Review of a nanobody against an Anoxybacillus CZB domain-containing protein

A tryptophan, set among aliphatic and charged side chains on a largely helical surface, was the most distinctive residue of the site on this CZB domain-containing protein from Anoxybacillus.

Target sequence: MIVGYETVRPEDVASHYQCRLGKWYFDEQTKKQLQGTPAYEKLNAPHERVHIAAKKAAEAYAKGDLKGAEAQLIELEQASIEVIRLIDELIEKVEKERTFETHLA

Starting nanobody: QVQLVESGGGLVQAGGSLRLSCAASGSALIFYDVGWYRQAPGKQRDFLAVIAGNGDTDYADSVKGRFTISRDNAKNTAYLQMNSLKVEDTAVYYCAAELIFGNRLDYWGQGTQVTVSS

Backbone model:
Amino acid sequence: MIVGYETVRPEDVASHYQCRLGKWYFDEQTKKQLQGTPAYEKLNAPHERVHIAAKKAAEAYAKGDLKGAEAQLIELEQASIEVIRLIDELIEKVEKERTFETHLA
Amino acid sequence: QVQLVESGGGLVQAGGSLRLSCAASGSALIFYDVGWYRQAPGKQRDFLAVIAGNGDTDYADSVKGRFTISRDNAKNTAYLQMNSLKVEDTAVYYCAAELIFGNRLDYWGQGTQVTVSS
């Protein structure tokens, strides 16, 4: 985690994740296909946690508060793991539905 | 986890058109950004185009206006429409997919040959 922090500035990480995941999450085709799926509905909270933690890590780093920055990077990692877990769950669910629909067609 | 297979390559006269397909299996493309790349013998692999999970696109300057990337999530397939082909477009064309969030692991197809004759 610290290596990723030093490789990519915290504010760049936050902006990147917010742009990609947020644009995907709120896209109308994504909503149309995935709304109502529990894992999709649960994504918003940890996505928000990733954004907030990245912002707080950047603020702490700018002030020279390395302990505060490290604490926020730990929270970032935890929230990111939850996002990845939910995306994996979504992928599995969608693949089961596609296989089932194929057999019925 | 996702497997990609390109098709649609072949021999074409300069000025002609081809449409490449990138068929995905093992996962749904709605979770991925998809890109097209090419590699001519003795050269590095070049970026051509990307289509994001939300449909946003971007192109390398060398193909802008001639190539169009698209996707059909219902068919789990991405496409590269190539128009006004030139001998310089001769290469092996690859599609690649990157998950919209999480690890940065890219998945690559095996490639399809495009040969443009004069």
């Amino acid at each position: 985690m610290i290596v990723g922090y030093e490789t990519v500035r915290p504010e760049d990480v936050a902006s990147h994740y917010q742009c990609r995941l947020g644009k995907w999450y709120f896209d109308e085709q994504t909503k149309k296909q995935l709304q109502g799926t529990p894992a999709y509905e649960k994504l918003n909270a940890p996505h928000e946690r990733v954004h907030i933690a990245a912002k707080k890590a950047a603020e702490a780093y700018a002030k020279g508060d390395l302990k505060g920055a490290e604490a926020q990077l730990i929270e970032l990692e935890q929230a990111s793991i939850e996002v990845i877990r939910l995306i994996d769950e979504l992928i599995e669910k969608v693949e089961k539905e596609r296989t089932f629909e194929t057999h019925l067609a | 986890q996702v497997q990609l297979v390109e098709s649609g390559g072949g021999l074409v006269q300069a000025g002609g058109s081809l449409r490449l397909s990138c068929a995905a299996s093992g996962s749904a493309l709605i979770f991925y950004d998809v890109g097209w790349y090419r590699q001519a013998p003795g050269k590095q692999r070049d970026f051509l185009a990307v289509i994001a999970g939300n449909g946003d696109t971007d192109y390398a300057d060398s193909v802008k206006g001639r190539f169009t990337i698209s996707r059909d999530n219902a068919k789990n397939t991405a496409y590269l429409q190539m128009n006004s082909l030139k001998v310089e477009d001769t290469a092996v064309y690859y599609c690649a997919a990157e998950l919209i969030f999480g690890n940065r692991l890219d998945y690559w197809g095996q490639g399809t040959q495009v040969t443009v004759s004069s």

Nothing was measured experimentally; all structures and binding effects were computational predictions. Each candidate carried mutations in the template, meaning the best nanobody up to that point.

The first candidate made F31->A in CDR1, where the starting model was too uncertain to show what the phenylalanine touched. Versus the template, it was predicted to bind worse and was dropped. The variant could not be placed reliably either, so no contact explained the loss.

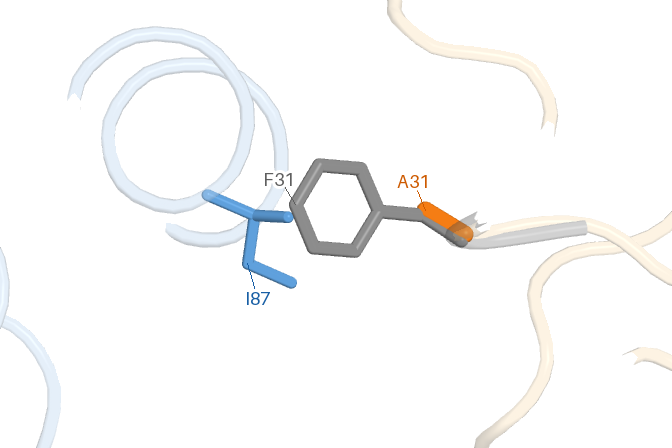
F31->A near target I87, with the old binder laid onto the new pose, the old side chain gray, the new one orange and the target blue. Each close-up shows one of several predicted models, with close polar atoms joined by dashes; only those that persist from model to model count as bonds in the text.

F31->W enlarged the same ring, whose partners were still unknown. This binder was modelled to grip the target worse, and F31 stayed. Its placement was also uncertain, leaving the cause open.

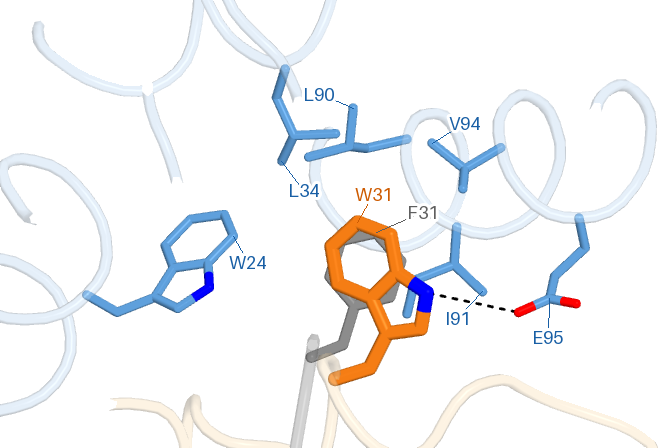
F31->W with target W24, L34, L90, I91 and V94.

N103->D changed a CDR3 asparagine that likewise had no assignable contacts. Afterward the predicted affinity was higher, and this became the template. D103 made no lasting contact with the target, so any benefit was presumably indirect, perhaps through charge or loop shape.

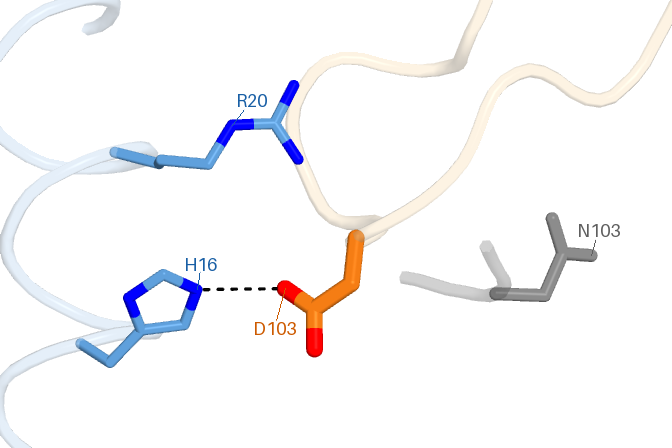
N103->D near target H16 and R20, with the old binder laid onto the new pose.

G26->P and S27->F came together in CDR1, where G26 had grazed target E95 and S27 had grazed target I91, E95 and R98. The binder was expected to bind about as tightly, and the template stood. The P26 backbone hydrogen-bonded to target R98, and F27 rested on target E95. Binder E98 and L99 lost their bonds to target R20, which may have cancelled those gains.

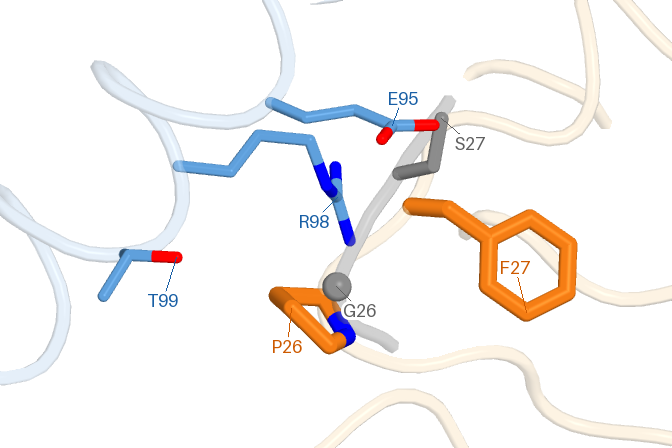
G26->P and S27->F near target E95 and R98, with the old binder laid onto the new pose.

I100->D and G102->L altered CDR3, where I100 had leaned on target W24 and G102 had no regular partner. The pair was predicted to bind far worse than the template and was discarded. No reliable pose remained. A charge beside the indole or bulk in place of a flexible glycine could each have been responsible.

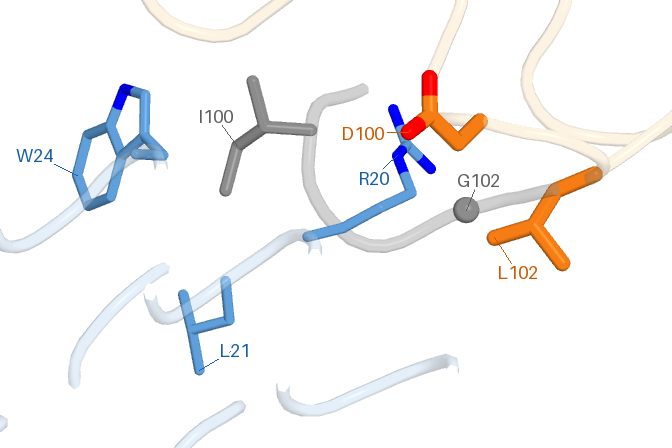
I100->D and G102->L laid onto the earlier pose, with target R20, L21 and W24.

F31->T was paired with G102->N. In this template F31 lay against target W24, L90, I91 and V94, while G102 held no steady contact. The modelled grip was far worse, and neither mutation was kept. The binder lost its defined placement, possibly because threonine was too small and polar for that patch, though the glycine change may have contributed.

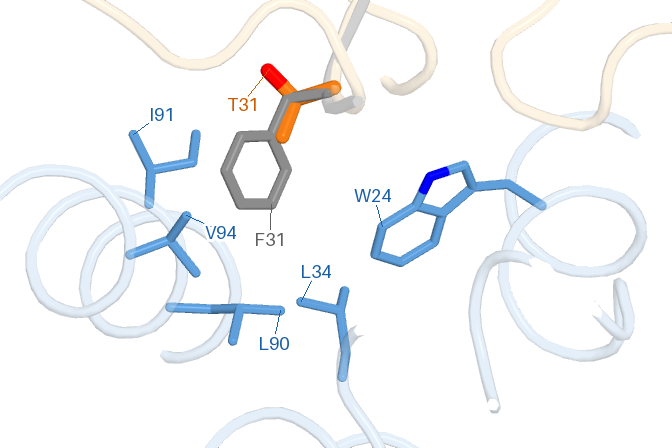
F31->T laid onto the earlier pose, with target W24, L90, I91 and V94.

G26->P returned alongside F101->Y. G26 had only brushed target E95, and F101 had sat against target Y17 and I87. The computed affinity was far higher, and both mutations entered the template. P26 pressed on target E95 and bonded through its backbone to target R98. Y101 covered target I84, I87 and D88 and hydrogen-bonded to D88. A hydroxyl-tipped ring plausibly suited a nonpolar patch edged by an acid, but neither mutation was tested alone.

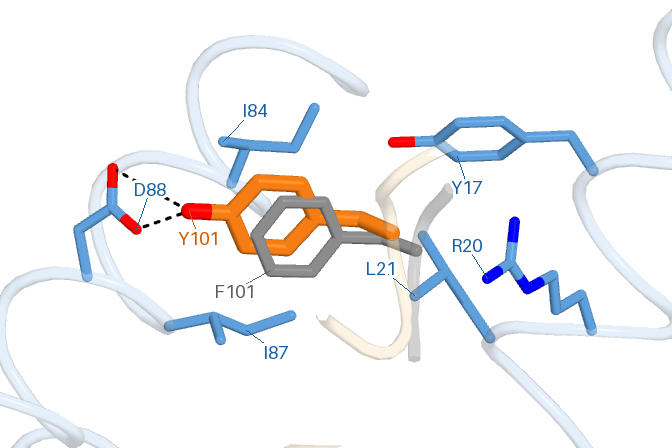
F101->Y with target Y17, I84, I87 and D88.

I30->M replaced a CDR1 residue that touched target Q29, T30 and Q33 and made a backbone hydrogen bond to target W24. The binder was expected to bind more tightly, and M30 was carried forward. It kept that bond and lay along target T30, Q33 and L34. The longer, unbranched chain probably helped by reaching the hydrophobic leucine.

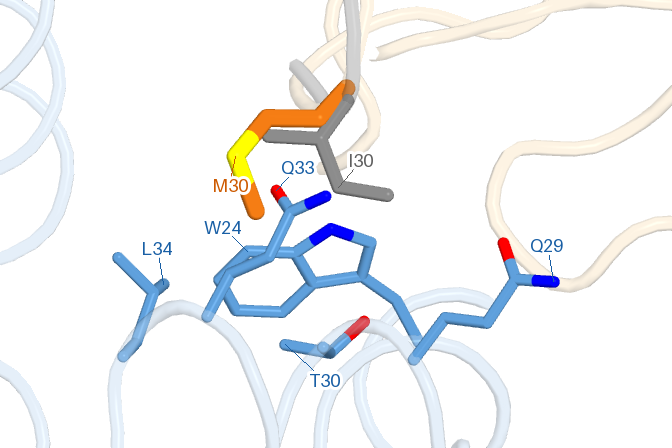
I30->M with target W24, Q29, T30, Q33 and L34.

P26->R removed the proline that met target E95 and R98. Versus the template, it was predicted to bind worse, so P26 remained. The arginine only skimmed target E95, forming no salt bridge, and the backbone bond was gone. Proline's rigidity may have held this part of CDR1 against the helix.

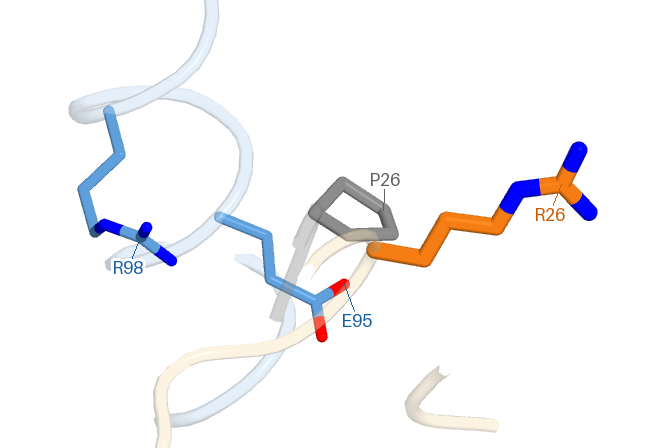
P26->R with target E95 and R98.

A28->S in CDR1 came with E98->R in CDR3. A28 had touched target V94, while E98 had touched target I2 and formed a salt bridge with target R20. This binder was modelled to grip better and became the template. The pose shifted, leaving S28 in slight contact with target V94 and R98, and the binder's own R98 against target R20 despite their like charges. Binder I100 gained a backbone bond to target R20 and contact with target L21 and I87. The new seating may have outweighed the lost salt bridge, though neither mutation could be credited separately.

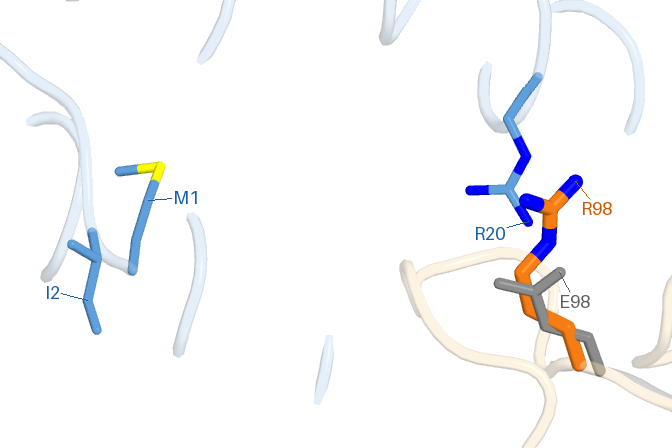
E98->R with target M1, I2 and R20.

S27->G and I100->F followed. S27 had hydrogen-bonded to target E95, and I100 had nestled among target L21, W24 and I87. The predicted affinity was far lower, and the template was retained. F100 kept the same partners, but G27 merely brushed target R98, the pose moved, and binder R98 and L99 lost contacts with target R20. Either the missing hydroxyl or the bulkier ring could have unseated the loops.

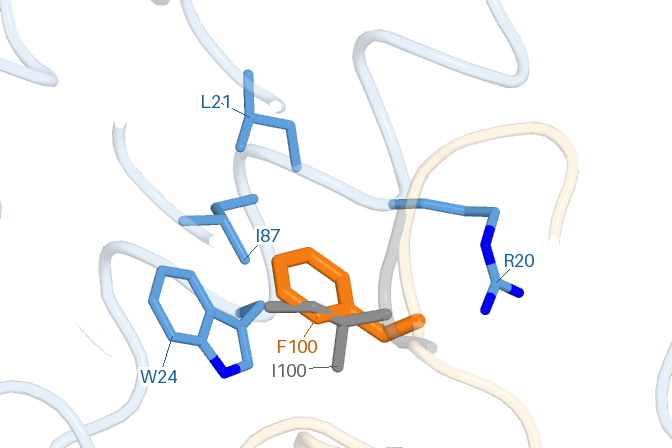
I100->F with target R20, L21, W24 and I87.

F31->M and G102->I changed the ring beside target W24 and a glycine whose backbone by then bonded to target R20. The binder was expected to bind far less tightly and was set aside. It had no dependable pose, and the loss of the ring could not be separated from possible crowding in CDR3.

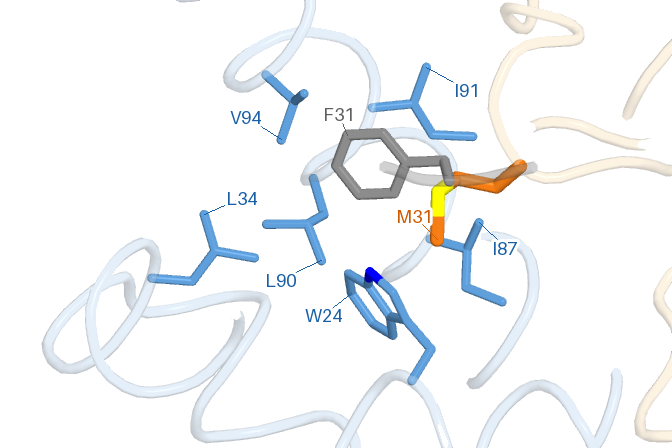
F31->M with target W24, L90, I91 and V94.

D33->G removed a CDR1 aspartate that formed a salt bridge with target R20. It was predicted to bind worse than the template, and D33 was kept. Glycine made no sustained contact, and binder R98, L99 and I100 each lost an interaction as well. The aspartate probably helped position target R20 for CDR3.

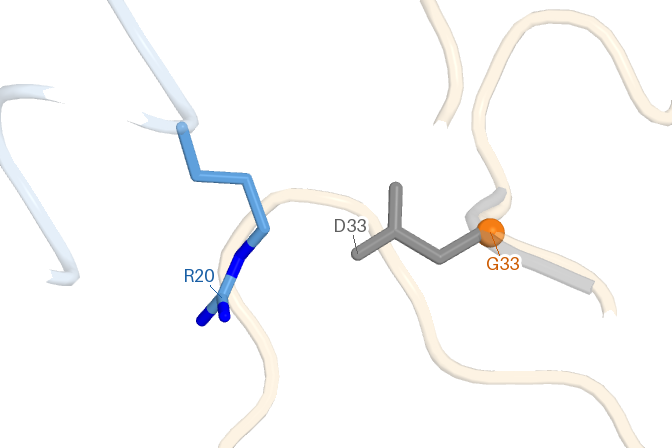
D33->G with target R20.

D33->L and Y101->L replaced that same aspartate and the tyrosine bonded to target D88. The computed grip was far worse, and the candidate was dropped. It could not be placed with confidence, perhaps because leucine could supply neither polar interaction.

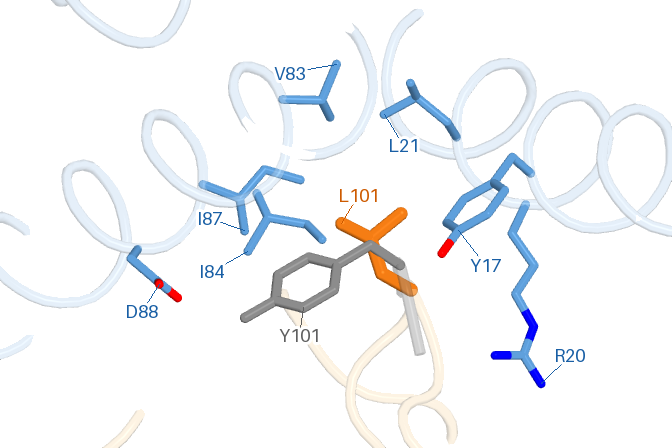
Y101->L with target Y17, I84, I87 and D88.

F31->L, on its own, exchanged the ring lying against target W24, L90, I91 and V94 for a branched aliphatic group. The modelled affinity was far lower, so F31 stayed. Leucine still met target W24, L90 and I91 but missed V94. Since alanine and tryptophan had also fared worse in the starting design, the patch seemed to favor phenylalanine's particular size and shape.

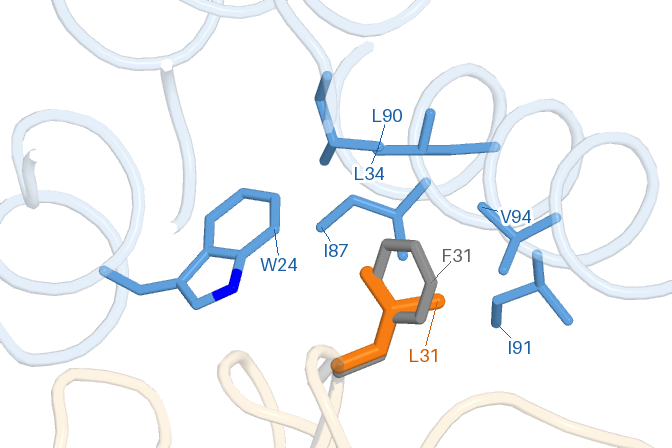
F31->L with target W24, L90, I91 and V94.

R98->T and I100->H changed the binder arginine resting on target R20 and the isoleucine among target L21, W24 and I87. Binding was expected to be far less tight, and neither was adopted. T98 had no steady partner, while H100 kept target W24 and the backbone bond to R20 but lost L21 and I87. Binder Y101 and G102 also lost hydrogen bonds, suggesting that the pair loosened much of CDR3.

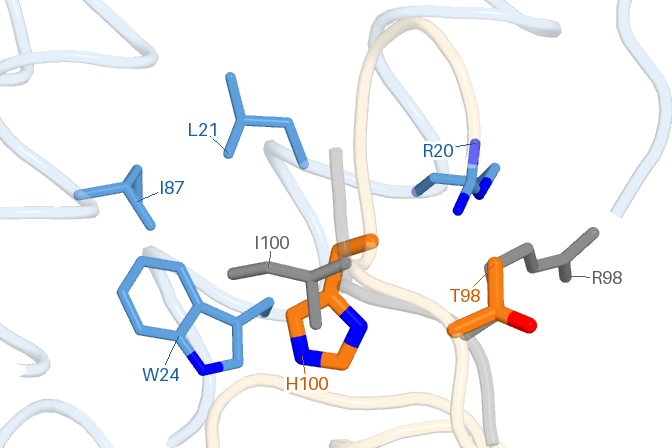
I100->H and R98->T with target R20, L21, W24 and I87.

S28->R came with Y101->G. S28 had lightly touched target V94 and R98, and Y101 had covered target I84, I87 and D88. Versus the template, the pair was predicted to bind far worse and was rejected. In a shifted pose, R28 met target V94 and the like-charged target R98, while G101 offered only a backbone bond to target Y17. Both repulsion and the missing ring were plausible costs.

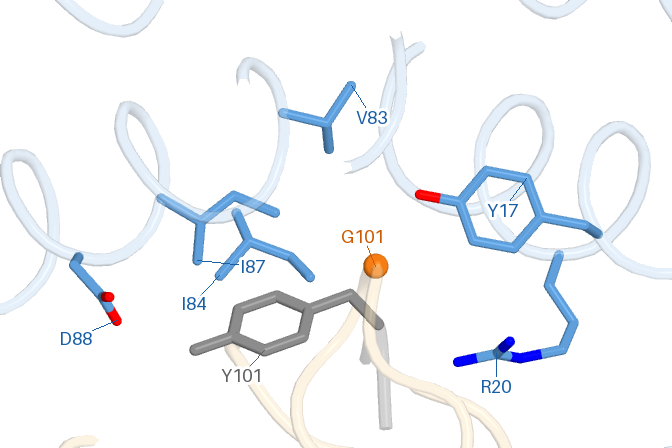
Y101->G with target Y17, I84, I87 and D88.

S28->I alone replaced that serine near target V94 and R98. This binder was modelled to grip worse, and S28 remained. I28 reached target I91 and E95, but the pose moved and binder S27 traded its bond to target E95 for a backbone bond to target R98. A larger side chain here may have pushed its neighbors out of place.

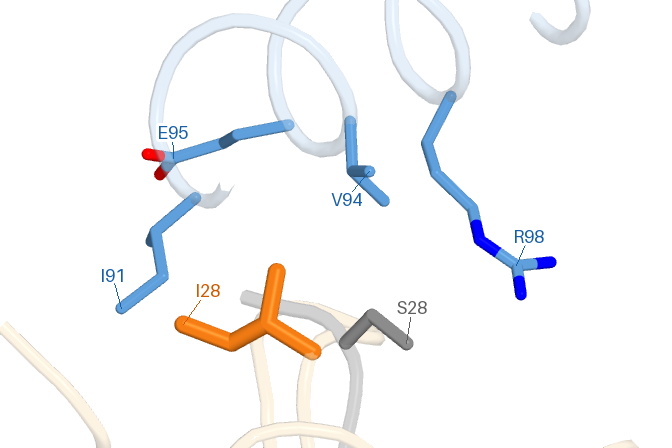
S28->I with target I91, V94, E95 and R98.

The best design overall carried G26->P, A28->S, I30->M, E98->R, F101->Y and N103->D. It was predicted to bind far better than the start, with a confidently modelled interface.

Final nanobody: QVQLVESGGGLVQAGGSLRLSCAASPSSLMFYDVGWYRQAPGKQRDFLAVIAGNGDTDYADSVKGRFTISRDNAKNTAYLQMNSLKVEDTAVYYCAARLIYGDRLDYWGQGTQVTVSS

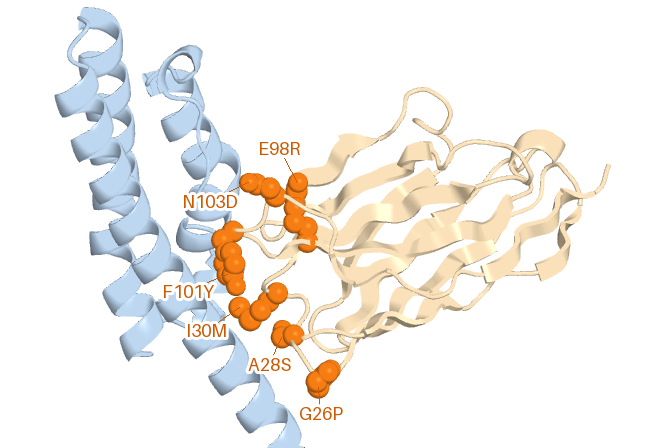
The final complex, with the target pale blue, the binder pale orange and the side chains that differ from the start as orange spheres.

The predictions favored a binder that surrounded target W24 with well-fitted hydrophobic groups: F31 toward target L90, I91 and V94, M30 toward target L34, and I100 toward target L21 and I87. They also favored a tyrosine at binder position 101 bonding to target D88, and an acid at 33 pairing with target R20, which the backbones of binder L99, I100 and G102 also held. At the rim, binder P26 and S27 engaged target E95, and binder D56, never varied, paired with target K23.

The predictions went against every replacement tried for F31, against bulk at binder position 28, and against giving up P26 or D33. Candidates that replaced I100, Y101 or G102 all fared far worse, although each carried a second mutation, so the case for preserving those residues was less direct.